# A helical minibinder against a cyclic nucleotide-binding domain

A lone tryptophan, able both to pack through its ring and to donate a hydrogen bond, marked the binding site on the target, a cyclic nucleotide-binding domain-containing protein from Chloroflexota. Beside it ran a helical stretch rich in methionines and arginines.

Target sequence: MVSPELLRRYPFFSGLDEERLVFLAKAAQEDSVAAGEYFFRDGDTLNNLYILMDGEVAITATLPTKGREIVLSSINPGEVFAWSALVPPYQATSAAKAVSPCRVVALDCAPLRTRFAEDHTFGYVIMAQLAQVMRDRIRAMRMETIACLAD

The binder began as a 67-residue design with two helices.

Starting sequence: NEIKKIKLAFLYDEAKILKKILEEMLKIAKESDDDDDDDEDLEEMIRALLREVDEEMEEVERLLKEQ

Predicted structure:
Amino acid sequence: MVSPELLRRYPFFSGLDEERLVFLAKAAQEDSVAAGEYFFRDGDTLNNLYILMDGEVAITATLPTKGREIVLSSINPGEVFAWSALVPPYQATSAAKAVSPCRVVALDCAPLRTRFAEDHTFGYVIMAQLAQVMRDRIRAMRMETIACLAD
Amino acid sequence: NEIKKIKLAFLYDEAKILKKILEEMLKIAKESDDDDDDDEDLEEMIRALLREVDEEMEEVERLLKEQ
Repeated sequence: MVSPELLRRYPFFSGLDEERLVFLAKAAQEDSVAAGEYFFRDGDTLNNLYILMDGEVAITATLPTKGREIVLSSINPGEVFAWSALVPPYQATSAAKAVSPCRVVALDCAPLRTRFAEDHTFGYVIMAQLAQVMRDRIRAMRMETIACLAD
Repeated sequence: NEIKKIKLAFLYDEAKILKKILEEMLKIAKESDDDDDDDEDLEEMIRALLREVDEEMEEVERLLKEQ
């Protein structure tokens, strides 16, 4: 459990009334992850959505031919990652690695999924925030990838 | 060009997840029995976003074939 006031610091939770924010706060934990440790690896079943409070996280993939790990995207403080925990089949399509010591809010998605089935408006608000975050991130990654193709 | 292929494949996978999110949002918007005029505008907005995602996925597929 964290305080609802901690969650209010982050734009991802904007648009929620007090009751729903308190529900999220009860499903959340503050956690620390050491530099070099993984939050998850490709193919893992995901149980948590994360908000990065401090530090840096790299979203990575492993190249098939040499086993070299490459960075697909960087996560900075205030940003959300691991949203596949809310979307079937709830499996990671990448790894997430702490590049530095990190502090996160870890939001347990199991109670959230149950609550969304009972409260469709709550589910819609959270899904709309995810859609906005993902749309922006896909756009940024496309621009980066197009630049690499031009090289 | 293994790195570029993996980045494009990841981008495609992320777009698929966004599509699933938008499809769930559309389902909720359609099943709302609150006959508020905002529901029809919301459905139109979600369908427009779905078209954008479909076009993005098609473009990424084209780029993958060219690699």

Every structure and effect on binding described here came from computation rather than measurement, and is at best a plausible estimate. Each mutant was made from the baseline, meaning the best design up to that point, and compared with it. Replacements were always in the binder.

## p.Lys7Phe

Binder Lys7, in the first helix, formed a salt bridge with target Glu144. In the model, p.Lys7Phe left the binder about as sticky as before, and the baseline stood. The ring lay against target Ile70 and Leu72, perhaps making up for the lost charge pair.

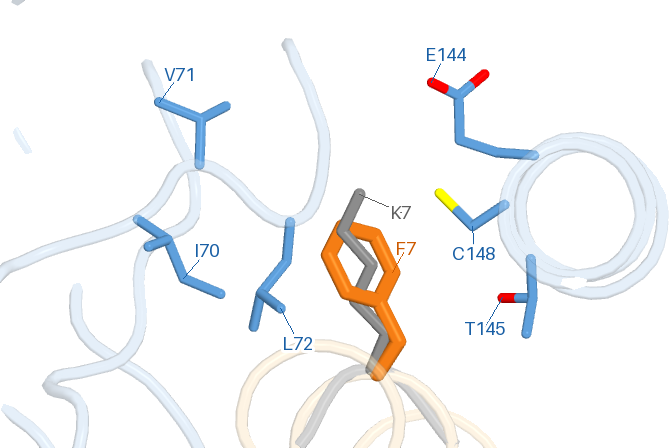
The p.Lys7Phe site, with the old side chain gray, the new one orange, and target residues including Ile70, Leu72 and Glu144 blue. Here and below, any dashes link polar atoms that lie close in one sampled model; the text follows the consensus of the predictions, so the two can differ.

## p.Glu52Val

In the second helix, binder Glu52 paired with target Arg135. The p.Glu52Val replacement was predicted to destabilize binding severely and was dropped. Valine only grazed the arginine, suggesting that a short, uncharged side chain could not substitute for the salt bridge.

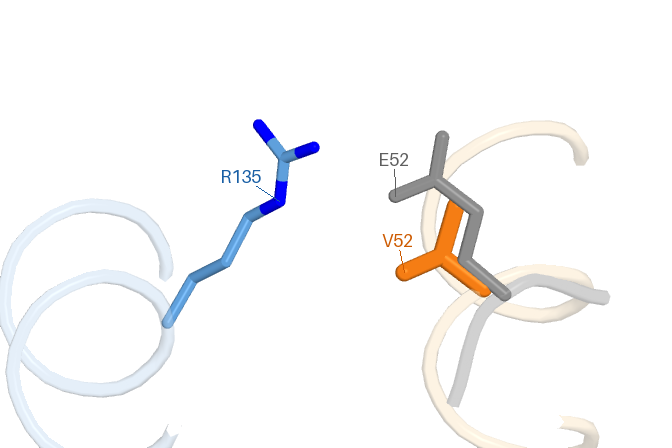
The p.Glu52Val site beside target Arg135.

## p.Glu14Ile

Binder Glu14, midway along the first helix, hydrogen-bonded to target Trp83 and rested against it and Ile138. On this prediction, p.Glu14Ile made binding far weaker, and it was discarded. Isoleucine kept that packing and reached target Met141, but could not accept the hydrogen bond, which probably mattered more.

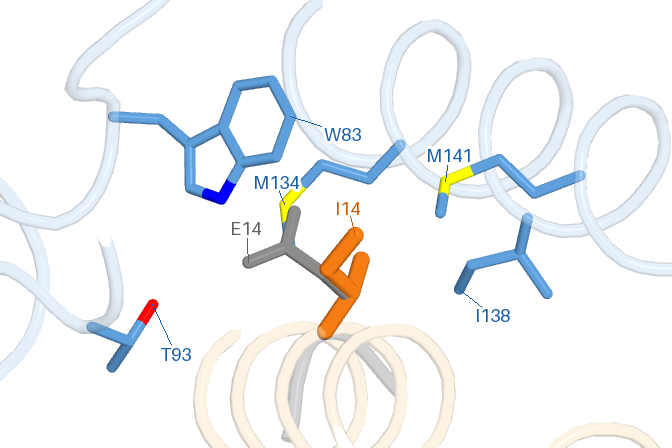
The p.Glu14Ile site among target Trp83, Ile138 and Met141.

## p.Ile3Val, p.Lys4Trp and p.Glu14Trp

Binder Ile3 touched target Leu63 and Ile70, binder Lys4 met target Leu149, and binder Glu14 bonded to target Trp83. The mutant was modelled as engaging much less tightly than the baseline, which stayed. Val3 kept only target Ile70, and Trp4 remained on target Leu149. Trp14 spread over target Ile59, Trp83, Arg137, Ile138 and Met141 without the hydrogen bond, a plausible cause that this combination could not isolate.

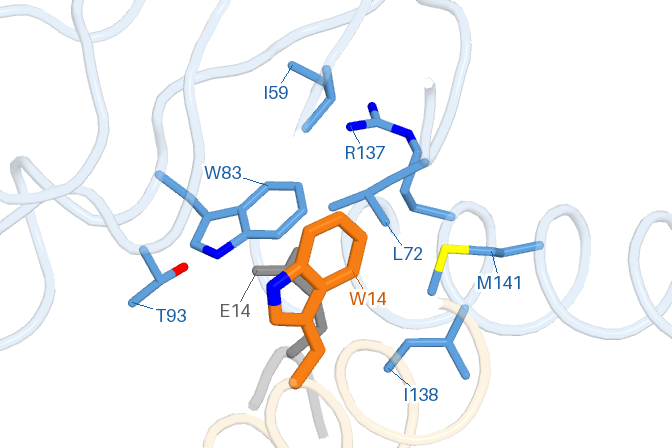
The p.Glu14Trp site with target Ile59, Trp83, Arg137 and Met141.

## p.Glu56Lys

Binder Glu56, in the second helix, touched target Ile138 and formed a salt bridge with Arg142. Predicted affinity decreased after p.Glu56Lys, so glutamate stayed. The lysine placed a positive charge near target Arg142 and the binder shifted on the target, probably through repulsion.

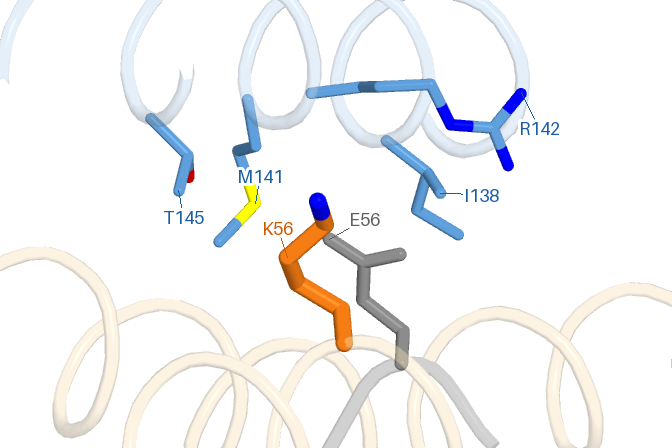
The p.Glu56Lys site near target Ile138 and Arg142.

## p.Ile17Lys

Binder Ile17, in the first helix, lay against target Val87 and Met134. Computed binding improved with p.Ile17Lys, and this mutant became the baseline. Lysine still touched target Val87 and added hydrogen bonds to Ser84 and Thr93. Its hydrocarbon stem and polar tip apparently suited a spot where greasy and polar surfaces met.

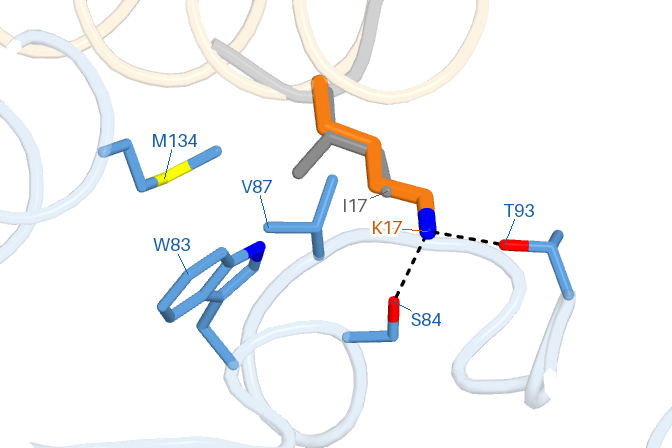
The p.Ile17Lys site with target Ser84, Val87 and Thr93.

## p.Met25Phe, p.Glu59Arg and p.Gln67Asn

Binder Met25 nestled against target Tyr124, Met127 and Ala128. Binder Glu59 had no steady partner, and the terminal Gln67 brushed target Leu149. Together the replacements rendered the modelled binder less sticky, and none was kept. The binder shifted, with Phe25 on target Met127, Leu130 and Met134, Arg59 near target Arg142 and Thr145, and Asn67 free. Either ring bulk or charge repulsion could have been responsible.

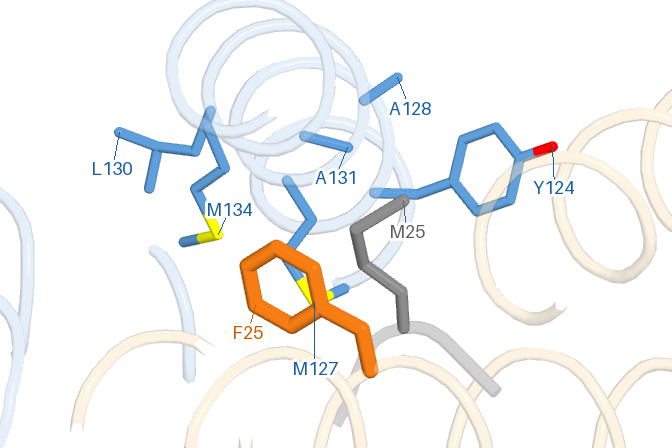
The p.Met25Phe site among target Tyr124, Met127, Leu130 and Met134.

## p.Glu52Phe

In this baseline, binder Glu52 bridged to both Arg135 and Arg139 of the target. The computed verdict on p.Glu52Phe was strongly destabilizing for binding, and it was dropped. Phenylalanine packed against both arginines and target Ile138. Since small and large hydrophobic residues had fared alike, the negative charge was probably what counted.

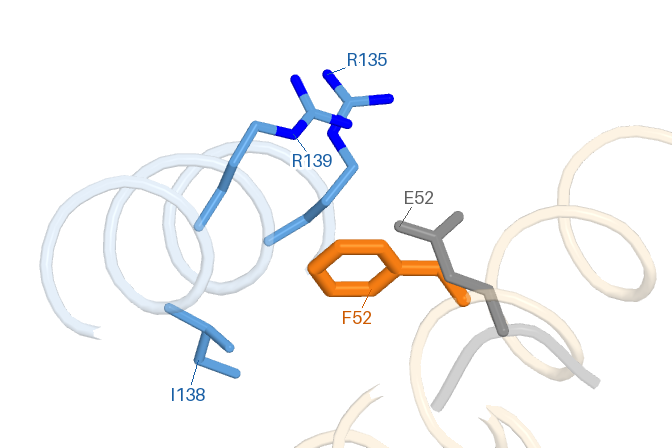
The p.Glu52Phe site with target Arg135, Ile138 and Arg139.

## p.Phe10His, p.Ile21Val and p.Leu49Trp

Binder Phe10 contacted target Ile59, Leu72, Ser94 and Met141; binder Ile21 met target Val87, Met127, Leu130 and Met134; and binder Leu49 touched target Arg135. The prediction was for stronger binding, and all three replacements entered the baseline.

His10 retained target Leu72 and Met141, while Val21 sat on target Met127 and Ala131. From the second helix, Trp49 covered target Ala131, Gln132 and Arg135. Its broad ring may have complemented the smaller residues on the first helix, but no single replacement could be credited.

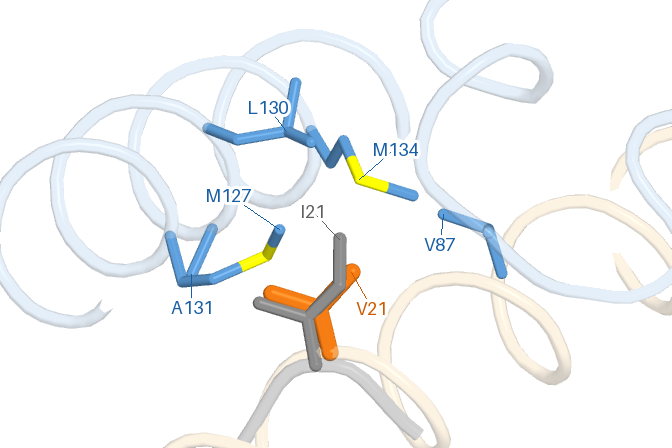
The p.Ile21Val site near target Met127, Ala131 and Met134.

## p.Ile28Phe, p.Leu42Lys and p.Glu56Phe

Binder Ile28 touched target His120 and Tyr124, binder Leu42 shared that tyrosine, and binder Glu56 now only grazed target Ile138. The mutant was expected to engage about as tightly as the baseline and was not adopted. Phe28 added target Phe116, Gly123 and Met127, Lys42 kept the tyrosine, and Phe56 met target Ile138 and Arg142. The extra packing either contributed little or was offset.

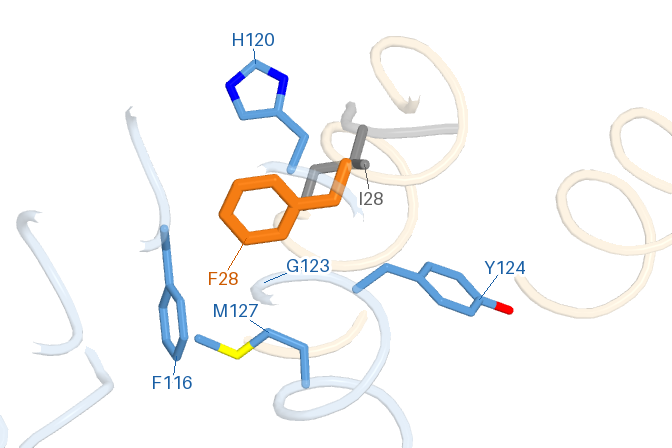
The p.Ile28Phe site in the combined mutant, with target Phe116, His120 and Tyr124.

## p.Ile28Phe

Binder Ile28, on target His120 and Tyr124, was next replaced alone. Predicted affinity was roughly maintained, leaving the baseline in place. The ring again reached target Phe116, Gly123 and Met127, so isoleucine seemingly already supplied the useful packing at this end of the site.

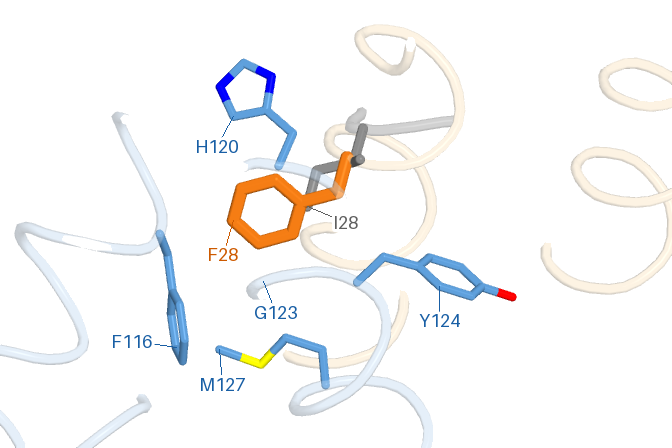
The lone p.Ile28Phe replacement with target Phe116, His120 and Tyr124.

## p.Lys7Phe, p.Asp33Gly and p.Glu56Phe

Binder Lys7 now skimmed target Val71, Leu72 and Thr145, binder Asp33 lay in the connecting loop without a steady partner, and binder Glu56 grazed target Ile138. Computed binding weakened greatly, and the mutant was discarded. Phe7 met target Leu72, Phe56 met target Ile138 and Arg142, and Gly33 remained unengaged. Binder Leu11 lost its hold on target Ile138 and Arg142. That displacement or a more flexible loop might have contributed, but the contacts did not settle the cause.

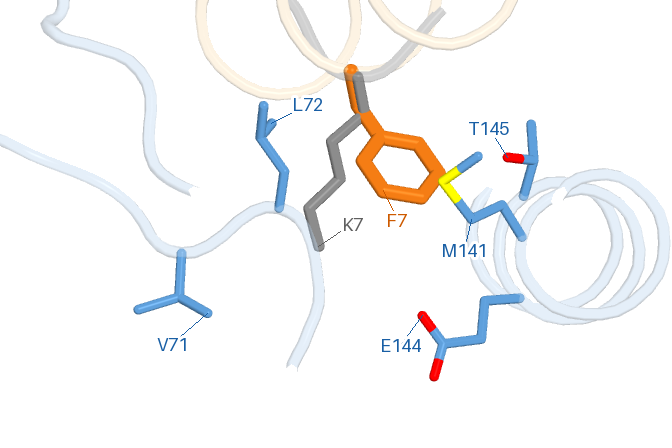
The p.Lys7Phe site near target Val71, Leu72 and Thr145.

## p.Glu2His, p.Leu18Met and p.Lys20Thr

Binder Glu2 hydrogen-bonded to target Thr65, and binder Lys20 to the backbone of target Pro88. Binder Leu18 sat among target Ala131, Met134, Arg135 and Ile138. The replacements made the binder less sticky in the model and were not kept. His2 scarcely reached the target, Met18 lost target Ala131, and Thr20 kept only target Val87. Losing hydrogen bonds to the target's loops was a likely, though unisolated, cost.

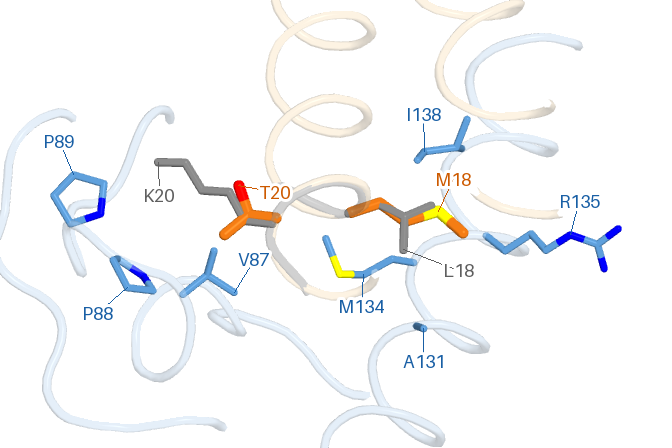
The p.Leu18Met and p.Lys20Thr sites with target Val87, Pro88, Met134 and Ile138.

## p.Lys7Tyr, p.His10Trp and p.Glu14Lys

Binder Lys7 made only glancing contacts, binder His10 touched target Leu72 and Met141, and binder Glu14 bonded to target Trp83. The combination was predicted to destabilize binding, so the baseline held. Tyr7 hydrogen-bonded to the backbone of target Val71, Trp10 added target Ile59, and Lys14 bonded to target Thr93 instead of Trp83. Once more, new contacts apparently failed to repay the loss of glutamate's bond to the tryptophan.

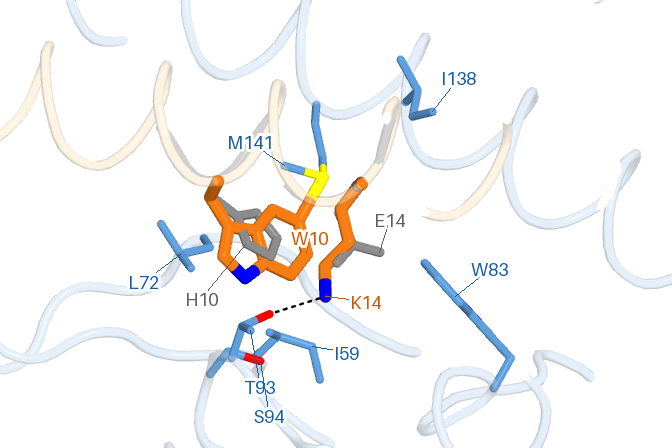
The p.Glu14Lys and p.His10Trp sites with target Ile59, Trp83 and Thr93.

## p.His10Pro, p.Leu22Phe and p.Leu63Val

Binder His10 rested on target Leu72 and Met141, binder Leu22 brushed target Ala131, and the binder's own Leu63 touched target Leu149. This mutant was predicted to engage far less tightly and was rejected. It could not be placed reliably on the target, so no new contacts could be read. Proline lacks the backbone hydrogen that a helix needs and may have disrupted the first helix, although the other replacements could have contributed.

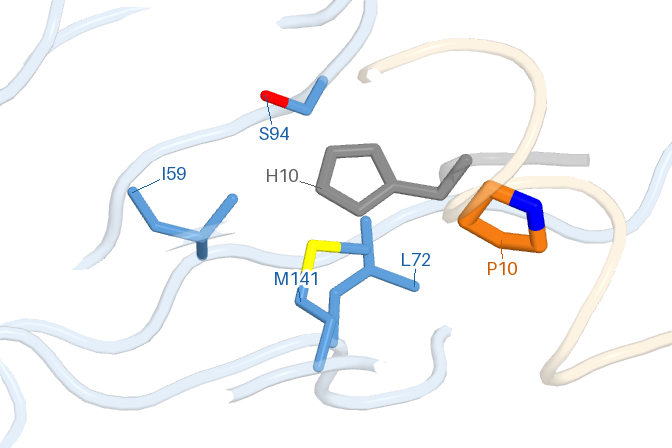
The p.His10Pro site with target Ile59, Leu72 and Met141.

## p.Lys4Ala, p.Ile6Val and p.Glu56Phe

Binder Lys4 lay on target Cys148 and Leu149, binder Ile6 on target Leu63 and Pro64, and binder Glu56 just reached target Ile138. Modelled affinity stayed about level, and the baseline remained. Ala4 kept target Leu149, Val6 met target Leu63 and Ile70, and Phe56 covered target Ile138 and Arg142. Binder Glu52 lost its bridge to target Arg139, so gains and losses may have cancelled.

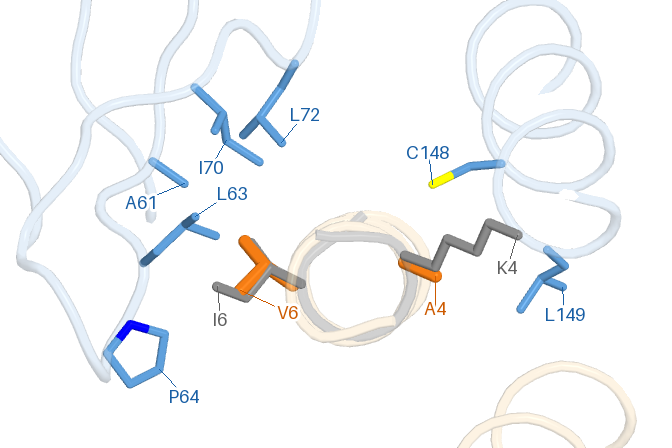
The p.Ile6Val and p.Lys4Ala sites with target Leu63, Ile70 and Leu149.

## p.Ile6Val

Binder Ile6, against target Leu63 and Pro64, was then shortened alone. Computed binding was essentially unchanged, and isoleucine stayed. Valine exchanged target Pro64 for Ile70, probably an even trade of nonpolar surface.

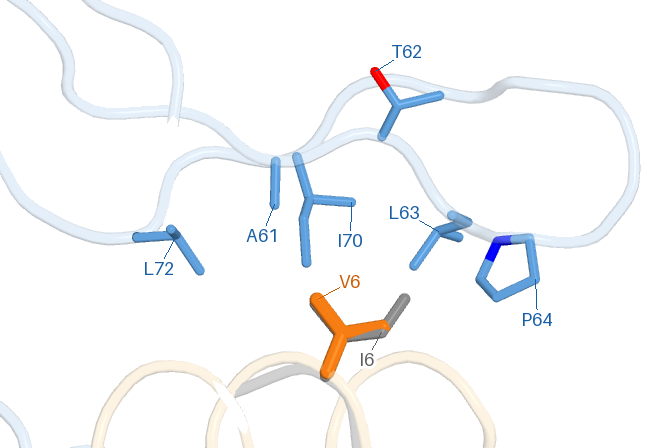
The p.Ile6Val site beside target Leu63, Pro64 and Ile70.

## p.Glu31Lys

Binder Glu31, at the end of the first helix, hydrogen-bonded to target His120. In the model, p.Glu31Lys left the binder about equally sticky, and it was not carried forward. Lysine hardly touched the histidine, suggesting that this peripheral bond was worth little.

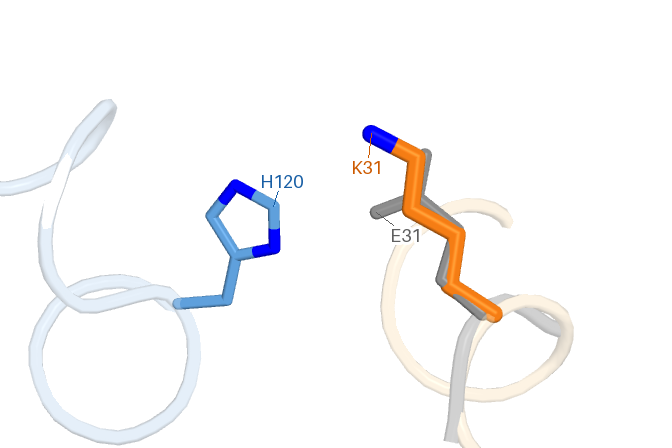
The p.Glu31Lys site beside target His120.

## p.Asp13Asn

Binder Asp13, in the first helix, lightly touched target Thr93. The predicted effect of p.Asp13Asn on binding was about neutral, and the baseline stood. Asparagine made the same faint contact, so the charge appeared dispensable.

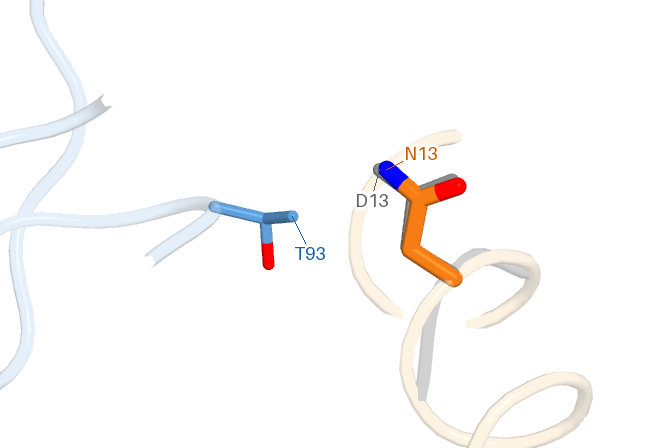
The p.Asp13Asn site beside target Thr93.

## The resulting design and what the target wanted

The best design carried p.Phe10His, p.Ile17Lys, p.Ile21Val and p.Leu49Trp. It was predicted to bind far better than the start, with a confidently modelled interface.

Final sequence: NEIKKIKLAHLYDEAKKLKKVLEEMLKIAKESDDDDDDDEDLEEMIRAWLREVDEEMEEVERLLKEQ

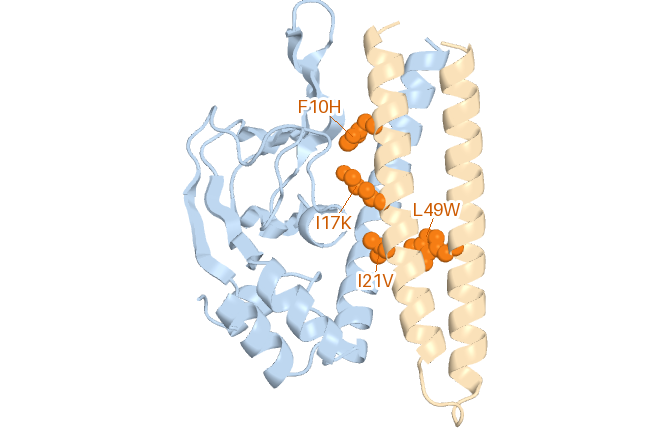
The whole final complex, with the target pale blue, the binder pale orange, and side chains that differ from the start as orange spheres.

The predictions favored a hydrophobic stripe, formed by binder Leu11, Leu18, Val21, Met25 and Ile28, along the target's helical surface, with precisely placed polar residues beside it. The clearest preferences were for glutamate at binder position 14 facing target Trp83, glutamate at 52 facing target Arg135 and Arg139, and lysine at 17 reaching target Ser84 and Thr93. Binder His10, Val21 and Trp49 were favored as a set. Less directly, the results supported keeping binder Glu2 and Lys20 bonded to the target's loops.

Binder positions 6, 13, 28 and 31 tolerated the single replacements tried, as did position 7 in the starting design. The predictions disfavored hydrophobic residues at binder positions 14 and 52, positive charge near target Arg142, and probably proline within the first helix. Extra packing did not by itself ensure better predicted binding, least of all when it displaced a well-matched polar partner.